# Side-chain swaps in an antibody Fv directed at a Halohasta winged-helix protein

## The starting design and how it sits

The starting design is an antibody Fv modelled against a Ribonuclease R winged-helix domain-containing protein from Halohasta, possibly just one domain of it.

Target: MDCDNETHPTDSPPDETILHLLEEHKALPTDRIAAEIEESIATIRDRLKMMAEVGLIERRETANGDVWLIW

Starting design: VH: EVQLVESGGGLVQPGGSLRLSCAASGFTISMSAMSWVRQAPGKGPEWVANIWPVSGAIHYVDSVKGRFTISRDNAKNSLYLQMNSLRAEDTAVYYCARMGYTEKAKDYWGQGTLVTVSS VL: DIQMTQSPSSLSASVGDRVTVTCRASEFVIFNLNWYQQKPGKAPKVLIYAADRLQSGVPSRFSGSGSGTDFTLTISSLQPEDFATYYCQQTYSNVITFGQGTKLEIK

Structure prediction before any mutation:
Amino acid sequence: MDCDNETHPTDSPPDETILHLLEEHKALPTDRIAAEIEESIATIRDRLKMMAEVGLIERRETANGDVWLIW
Amino acid sequence: EVQLVESGGGLVQPGGSLRLSCAASGFTISMSAMSWVRQAPGKGPEWVANIWPVSGAIHYVDSVKGRFTISRDNAKNSLYLQMNSLRAEDTAVYYCARMGYTEKAKDYWGQGTLVTVSS
Amino acid sequence: DIQMTQSPSSLSASVGDRVTVTCRASEFVIFNLNWYQQKPGKAPKVLIYAADRLQSGVPSRFSGSGSGTDFTLTISSLQPEDFATYYCQQTYSNVITFGQGTKLEIK
């Protein structure tokens, strides 16, 4: 699913909350983001992947799962 | 075309004040992480302050806390640095920089404005 | 504050050489480490972001590696236009810091 590059960071409530968390913590694993927002890991992972595709955040694959960061 | 243009630098005596301005065009300043970065003659860059777009959080390097204030005016699409109680060690070229969320962390810098603090 | 220590402070190399610069953070910065290039009279520019991601428009001879506290910038085959000073930068802390720089001179 392609993420629209015309979408602003503050146009989608889950994205705004994710960005707020990453501005505060700089880097977080998927499960911690899901826990902080109280959403399913599957839902948060889908949003994180779309946000990374459009360049809002950066994905890092590790042996222990993905870490998401603001650079 | 993204552009950042700094102004307001000059010669000032210790204890004085200056206000730096950065006019942004080609993007919306309120949607970007904006920073002031300074570089003293012969030295590497030093991050001074930034403002985060979503949280609005503001952070400073310790050496300027209480003396410098970063702010933005979204209507004018401009970033500011109010510098008070200036010291000789504040002498540097000051850059306005965008570390945007878009384009995979593509950075944009102004040309810099020189601040000289000297008796 | 997180101190960033680069090695070496300067080096000379010939065109075609493989060049390696290291950066050590005083605290764990995960992947939040960028590499900048600065030429005289110019603002710095990002080469590598997030430890190992190549910025758009940067030649593929540049690469980054590392995580945590120890990071490396590599230029696989040095070109004349690579004469510059290189800086690492961490963005994991609320207080962002740069390394002291590595000046690369072409023989």
């Amino acid at each position: 699913m392609d993420c629209d590059n015309e979408t602003h960071p503050t146009d989608s409530p889950p994205d705004e909350t994710i960005l707020h968390l990453l501005e505060e913590h700089k880097a977080l694993p998927t499960d911690r983001i899901a826990a902080e927002i109280e959403e399913s890991i599957a839902t948060i992972r889908d949003r994180l992947k779309m946000m990374a595709e459009v360049g809002l955040i950066e994905r890092r694959e590790t042996a222990n799962g993905d870490v998401w960061l603001i650079w | 075309e993204v552009q950042l243009v700094e102004s307001g630098g000059g010669l000032v005596q210790p204890g004085g004040s200056l206000r730096l301005s950065c006019a942004a065009s080609g993007f919306t300043i309120s949607m970007s992480a904006m920073s002031w970065v300074r570089q003293a003659p012969g030295k590497g860059p030093e991050w001074v302050a930034n403002i985060w777009p979503v949280s609005g959080a503001i952070h400073y390097v310790d050496s300027v806390k209480g003396r410098f204030t970063i702010s933005r005016d979204n209507a004018k699409n401009s970033l500011y640095l109010q510098m008070n109680s200036l010291r000789a060690e504040d002498t540097a070229v000051y850059y306005c920089a965008r570390m945007g969320y878009t384009e995979k962390a593509k950075d944009y810098w102004g040309q810099g404005t020189l601040v000289t603090v000297s008796s | 504050d997180i101190q960033m220590t680069q090695s070496p402070s300067s080096l000379s190399a010939s065109v075609g050489d493989r060049v390696t610069v290291t950066c050590r953070a005083s605290e764990f910065v995960i992947f939040n480490l960028n590499w900048y290039q600065q030429k005289p009279g110019k603002a710095p520019k990002v080469l590598i972001y997030a430890a190992d991601r190549l910025q758009s428009g940067v030649p593929s001879r540049f690469s980054g590696s590392g995580s945590g506290t120890d990071f490396t910038l590599t230029i696989s085959s040095l070109q004349p236009e690579d004469f510059a000073t290189y800086y690492c930068q961490q963005t994991y802390s609320n207080v962002i810091t740069f390394g002291q720089g590595t000046k690369l001179e072409i023989k």

All structures and binding outcomes here come from computational prediction, and none is measured experimentally. The prefixes H: and L: mark the binder's heavy and light chains, each numbered sequentially; unprefixed residues are the target's.

CDR-H2 lies along the helix carrying Glu16, Leu19, His20 and Glu23. Glu23 accepts hydrogen bonds from this loop and from H:Tyr101 in CDR-H3. The light chain covers the strand residues Glu58, Arg60 and Leu69, pairing L:Arg53 with Glu58 and L:Asp52 with Arg60. Both chains reach Lys26, Ile70 and Trp71. Each trial is compared with the working design, the best so far.

## Trial 1: H:p.Trp52Tyr + H:p.Met99Phe

With these swaps, the Fv is expected to be a weaker binder. In CDR-H2, tyrosine keeps tryptophan's contacts with Glu23 and Lys26 but trades Ile70 for Trp71. Phenylalanine in CDR-H3 only grazes Trp71, as methionine did. H:Tyr101 meanwhile moves from Leu19 and Glu23 toward Trp71, losing its hydrogen bond. Neither swap can be blamed alone, and both are discarded.

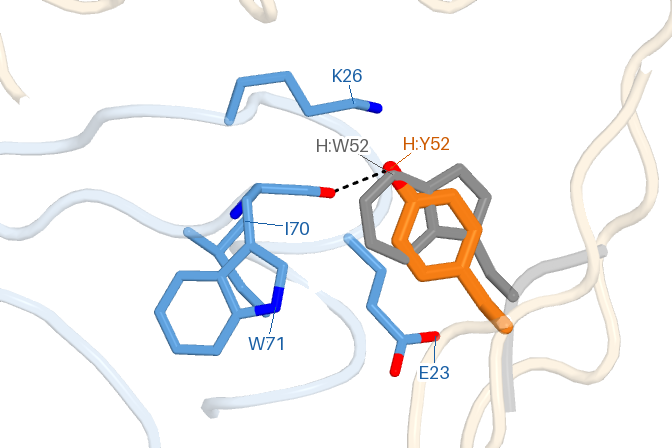
H:p.Trp52Tyr beside Glu23, Lys26, Ile70 and Trp71, with the old side chain gray, the new one orange and target residues blue. Only one of the repeated predictions is pictured each time, with dashes for its possible hydrogen bonds; only those that persist from model to model count as bonds in the text.

## Trial 2: L:p.Asp52Tyr + L:p.Thr91Ser

This pair is expected to make a far weaker binder, and the model cannot place it reliably. Tyrosine removes the CDR-L2 charge that pairs with Arg60, while serine removes a methyl group where CDR-L3 meets Trp71. Either loss could plausibly matter.

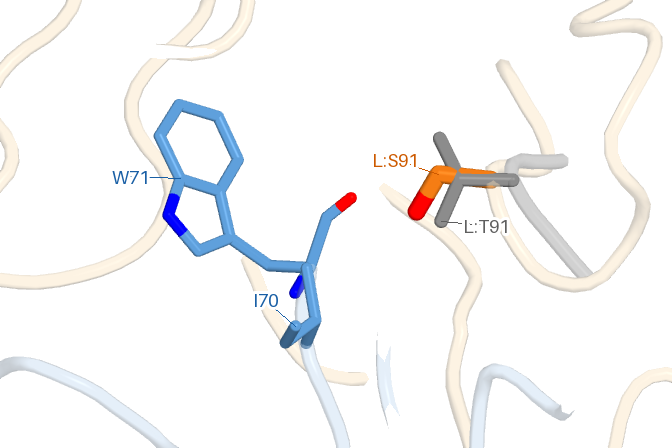
L:p.Thr91Ser near Ile70 and Trp71, overlaid on the earlier design's pose.

## Trial 3: H:p.Met99Arg + L:p.Asn94His

A far weaker binder is expected, again without a dependable pose. Arginine brings charge to a CDR-H3 position that scarcely reaches Trp71. Histidine replaces the CDR-L3 amide that hydrogen-bonds to Lys26, and its ring may be a poorer partner for that lysine.

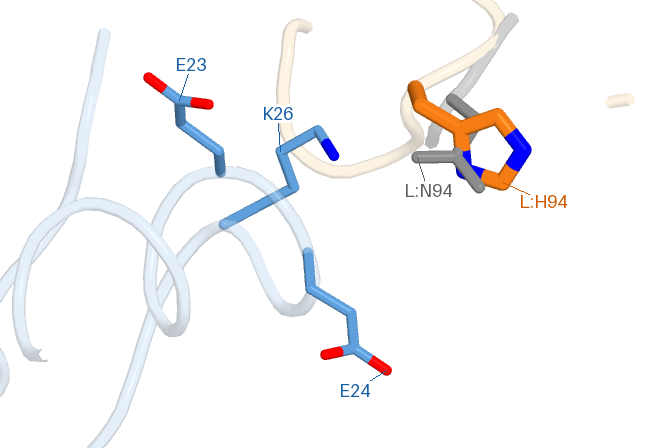
L:p.Asn94His near Glu23, Glu24 and Lys26, overlaid on the earlier design's pose.

## Trial 4: L:p.Asn32Tyr + L:p.Tyr92Asn

The variant is expected to be a far weaker binder, and its placement is uncertain. In the working design, L:Asn32 of CDR-L1 touches Leu69 and hydrogen-bonds to the Ile70 backbone, while L:Tyr92 of CDR-L3 rests against Lys26. Tyrosine may be too long to preserve that bond, and asparagine offers the lysine less surface.

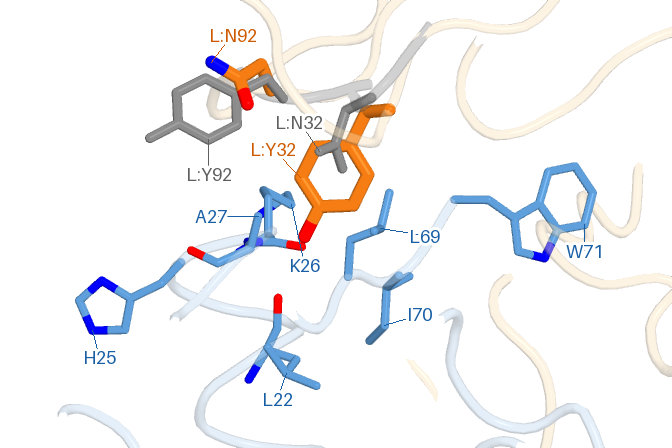
L:p.Asn32Tyr + L:p.Tyr92Asn near Lys26, Leu69, Ile70 and Trp71, overlaid on the earlier design's pose.

## Trial 5: H:p.Asp107Glu + L:p.Asn32His

The result is expected to be a stronger binder and becomes the working design. L:His32 keeps the Leu69 contact and the Ile70 backbone bond while adding Lys26 and Trp71, so a compact polar ring seems to suit this site. H:Glu107 in CDR-H3 makes no lasting contact, whereas aspartate brushed Trp71.

The pose also shifts. H:Tyr101 leaves Leu19 and Glu23 and forms a backbone-to-backbone hydrogen bond with Trp71, and H:Thr102 settles against Leu56 and Ile70. Histidine offers the more visible explanation, but an indirect effect of glutamate remains possible.

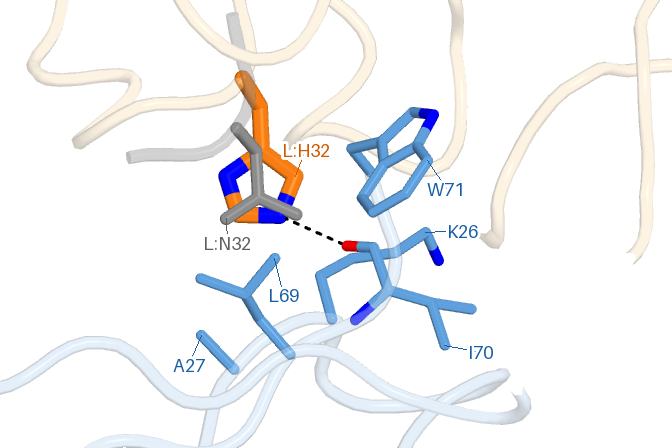
L:p.Asn32His among Lys26, Ala27, Leu69, Ile70 and Trp71.

## Trial 6: H:p.Ser55Asn + L:p.Phe31Tyr

These swaps are expected to give a far weaker binder, with no trustworthy pose. H:Ser55 in CDR-H2 touches His20 and bonds to Glu23 through both backbone and side chain, a geometry the longer asparagine may disturb. Tyrosine adds a hydroxyl to the CDR-L1 ring lying against Arg60 and Leu69.

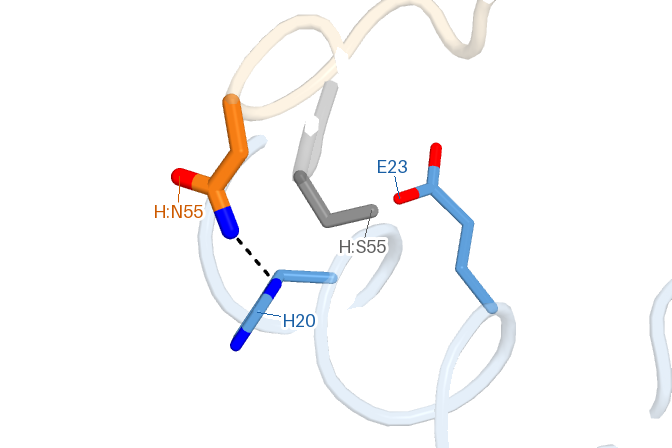
H:p.Ser55Asn beside His20 and Glu23.

## Trial 7: H:p.Tyr101Phe + L:p.His32Arg

Here the Fv is expected to be a far weaker binder. Arginine still reaches Lys26 and Trp71, but gives up Leu69 and bonds to the backbone of Lys26 instead of Ile70. H:Phe101 touches Glu58, Ile70 and Trp71 without tyrosine's backbone bond to Trp71. The pose shifts and CDR-H2 loses contact with Glu16 and Ile70, suggesting that the new contacts replace the old ones poorly.

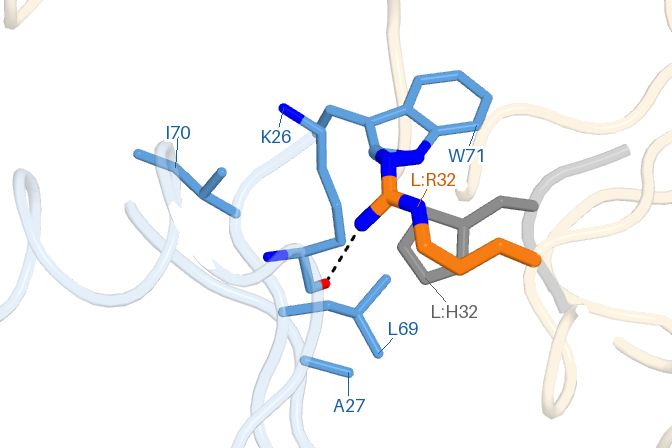
L:p.His32Arg among Lys26, Ala27, Leu69, Ile70 and Trp71.

## Trial 8: H:p.Tyr101Phe + L:p.Tyr49Phe

Removing both hydroxyls is expected to produce a far weaker binder. The framework ring at L:49 stays against Trp71, but H:Phe101 again lacks the backbone bond to that residue. H:Thr102 slides from Ile70 to Gly55 and Ile57, and H:Glu103 loses its backbone bond with Gly55. Tyrosine at H:101 may help position the loop, although its swap is never tested alone.

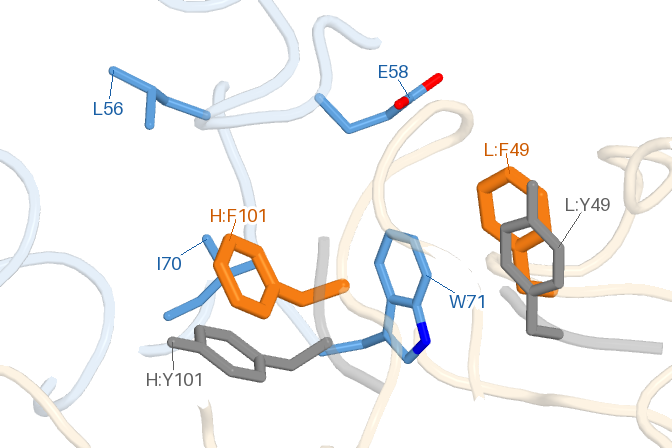
H:p.Tyr101Phe + L:p.Tyr49Phe near Leu56, Glu58, Ile70 and Trp71.

## Trial 9: H:p.Pro53Ile + H:p.Tyr101Arg

This combination is expected to be a far weaker binder, and no convincing complex emerges. Isoleucine replaces the proline that touches Glu23 and probably stiffens CDR-H2. Arginine puts a flexible, charged chain where an aromatic ring meets the hydrophobic Ile70.

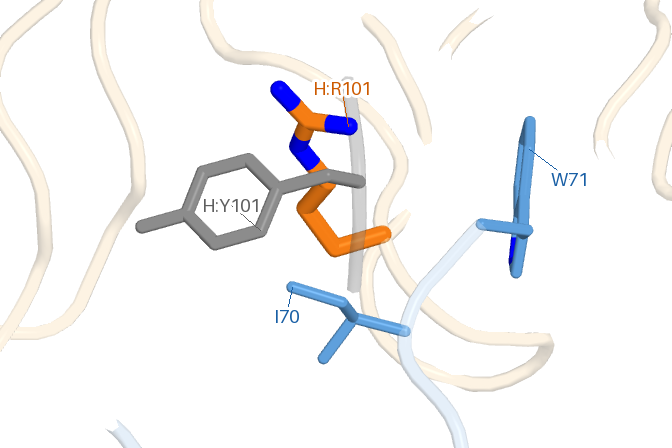
H:p.Tyr101Arg beside Ile70 and Trp71.

## Trial 10: H:p.Thr102Ser + L:p.Thr91Ser

With both threonines trimmed to serine, a far weaker binder is expected. H:Ser102 keeps Leu56 and bonds to the Gly55 backbone, but loses Ile70. L:Ser91 only skims Lys26 and Trp71, dropping threonine's bond to the Trp71 backbone; the bond from H:Gly100 to Trp71 also goes. The methyl groups may supply packing and hold the hydroxyls in place.

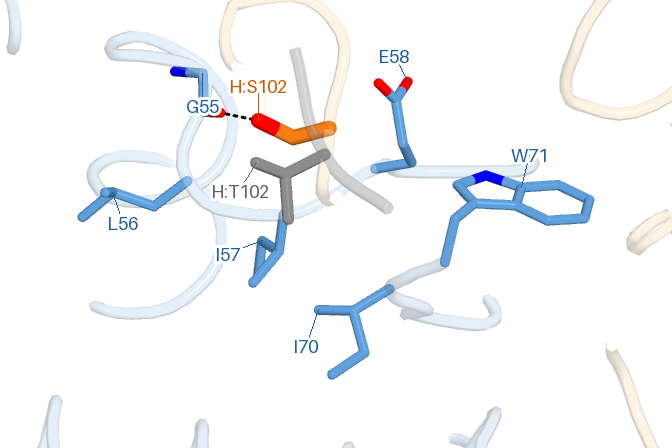
H:p.Thr102Ser near Gly55, Leu56, Ile57, Glu58, Ile70 and Trp71.

## Trial 11: H:p.Pro53Val + L:p.Tyr49Leu

This variant, too, is expected to be a far weaker binder. Unlike proline, valine has a backbone NH, and it exchanges packing against Glu23 for a backbone hydrogen bond. Leucine retains tyrosine's contact with Trp71. Further away, H:Gly100 loses its Trp71 bond and H:Thr102 leaves Leu56 and Ile70 for Ile57. These contacts do not clearly explain so large a decline.

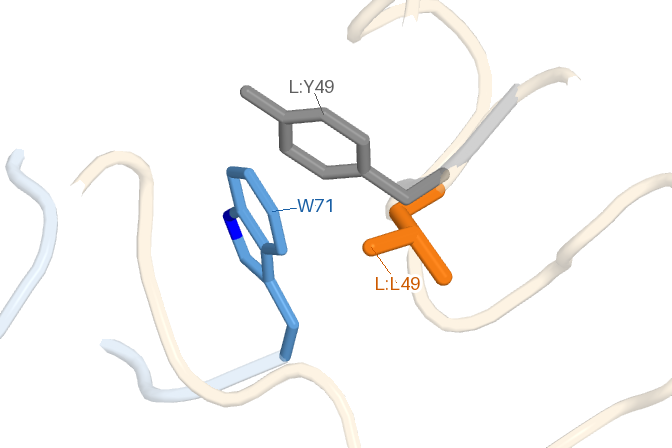
L:p.Tyr49Leu beside Trp71.

## Trial 12: H:p.Gly56Leu + L:p.Phe31Tyr

The pair is expected to yield a weaker binder. Leucine in CDR-H2 remains as marginal to Glu23 as glycine was. L:Tyr31 keeps Arg60 but loses Leu69, perhaps because the more polar ring fits that hydrophobic neighbour less well. H:Tyr101 regains Glu23, while CDR-H3 loses backbone bonds to Gly55 and Trp71.

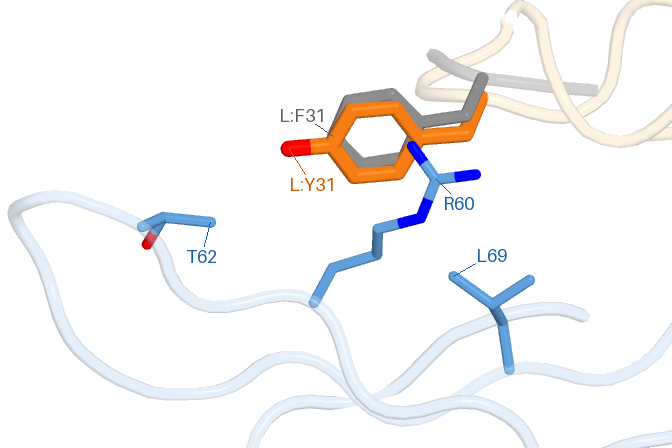
L:p.Phe31Tyr near Arg60, Thr62 and Leu69.

## Trial 13: H:p.Val54Met + H:p.Tyr101His

A far weaker binder is expected, and the pose is unresolved. H:Val54 nestles among Glu16, Leu19, His20 and Glu23, with its backbone bonded to Glu23; the longer methionine may not fit there. Histidine at H:101 offers Ile70 a smaller, more polar ring than tyrosine.

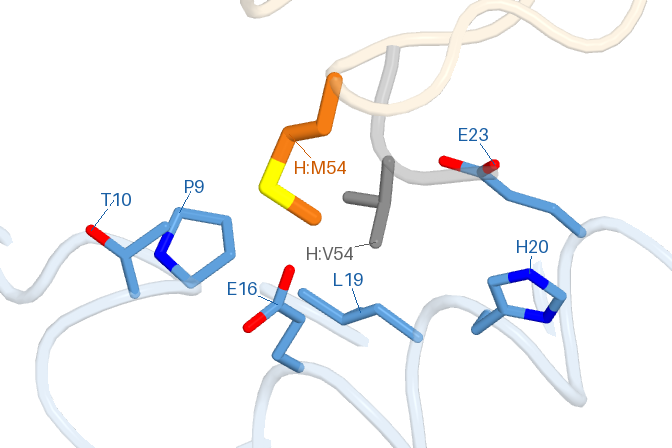
H:p.Val54Met near Glu16, Leu19, His20 and Glu23, overlaid on the earlier design's pose.

## Trial 14: H:p.Trp52Tyr + L:p.Tyr49Asn

Together these swaps are expected to give a stronger binder, and both enter the working design. H:Tyr52 keeps Glu23 but releases Ile70, and the smaller L:Asn49 still touches Trp71. H:Tyr101 recovers its packing and hydrogen bond with Glu23, and H:Ser55 now packs there too, although H:Gly100 loses its Trp71 bond and H:Thr102 leaves Leu56.

The smaller side chains may let the Fv seat better against Glu23 and Trp71. However, H:Tyr52 also appears in the predicted loss of trial 1, so any benefit from it depends on context.

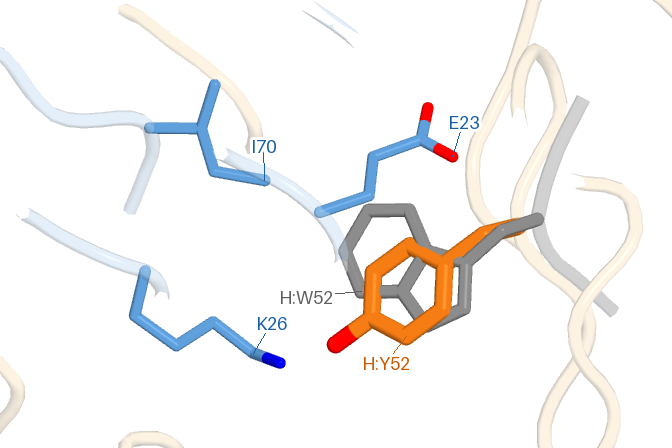
H:p.Trp52Tyr near Glu23, Lys26 and Ile70.

## Trial 15: L:p.His32Asn + L:p.Asn49Tyr

Restoring these starting residues is expected to make a far weaker binder. L:Asn32 keeps the Ile70 backbone bond but sheds Lys26, Leu69 and Trp71. L:Tyr49 leaves Trp71 and only brushes Glu58, and L:Ala50 loses Trp71 as well. New Lys26 contacts from H:Tyr52 and L:Asn94 apparently fail to compensate. The light-chain swaps therefore seem to matter as a pair, though their shares remain unknown.

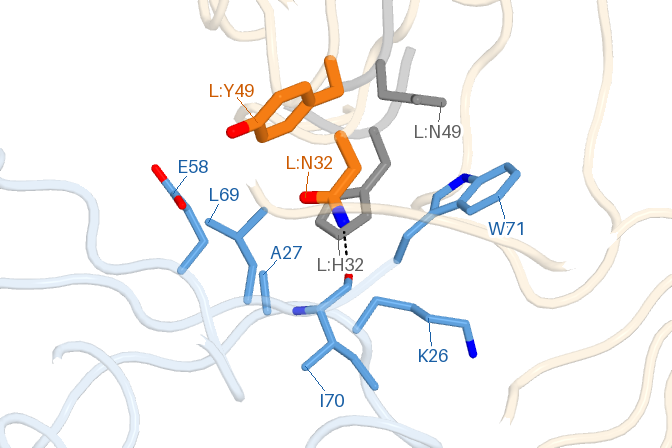
L:p.His32Asn + L:p.Asn49Tyr near Lys26, Ala27, Glu58, Leu69, Ile70 and Trp71.

## Trial 16: L:p.Ala50Ser + L:p.Arg53Pro

With these CDR-L2 swaps, the Fv is expected to be a far weaker binder. Serine keeps alanine's backbone bond to Arg60 but loses Trp71. Proline removes an arginine uncomfortably close to Arg60, yet forfeits the Glu58 salt bridge and the Trp71 contact. The L:Asp52 salt bridge and L:Thr91 hydrogen bond also vanish, suggesting a wider loosening of the light chain's hold.

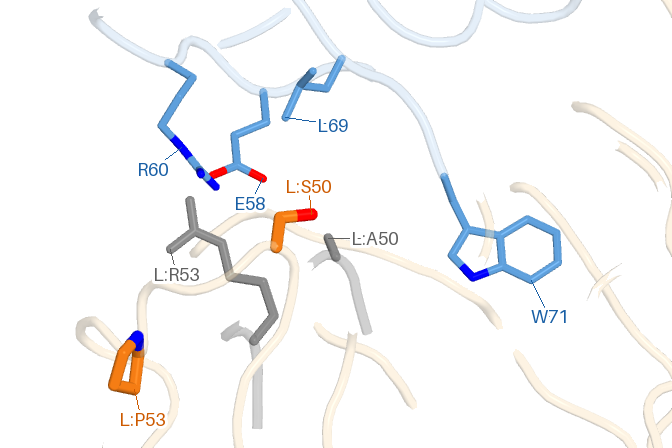
L:p.Ala50Ser + L:p.Arg53Pro near Glu58, Arg60, Leu69 and Trp71.

## The resulting design

The best design overall is that of trial 14, carrying H:p.Trp52Tyr + H:p.Asp107Glu + L:p.Asn32His + L:p.Tyr49Asn. It is expected to be a far stronger binder than the starting design, and its interface is modelled with confidence.

Final design: VH: EVQLVESGGGLVQPGGSLRLSCAASGFTISMSAMSWVRQAPGKGPEWVANIYPVSGAIHYVDSVKGRFTISRDNAKNSLYLQMNSLRAEDTAVYYCARMGYTEKAKEYWGQGTLVTVSS VL: DIQMTQSPSSLSASVGDRVTVTCRASEFVIFHLNWYQQKPGKAPKVLINAADRLQSGVPSRFSGSGSGTDFTLTISSLQPEDFATYYCQQTYSNVITFGQGTKLEIK

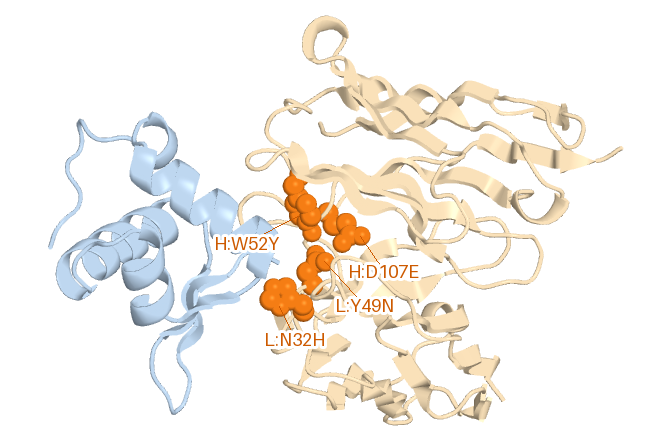
The final complex, with the target pale blue, the binder pale orange and side chains that differ from the start as orange spheres.

## What this target wants from a binder

On the helix, the predictions favor hydrogen-bond donors around Glu23, supplied by H:Ser55, H:Tyr101 and the CDR-H2 backbone, with a compact hydrophobic H:Val54 beside H:Pro53 and H:Tyr52.

Around Ile70 and Trp71, they favor packing combined with hydrogen bonds to the target's backbone. L:His32 and H:Tyr101 provide both, L:Thr91 adds a bond, and the small L:Asn49 and L:Ala50 flank Trp71. H:Thr102 anchors against Gly55 and Ile57. On the strands, they favor complementary charges, L:Asp52 for Arg60 and L:Arg53 for Glu58, with a nonpolar L:Phe31 over Leu69.

The predictions argue against long side chains at L:32, replacing H:Tyr101 or H:Pro53, enlarging H:Val54 or H:Ser55, trimming the threonines, and removing the CDR-L2 charges. Because every swap is tested with a partner, these preferences are inferences from pairs.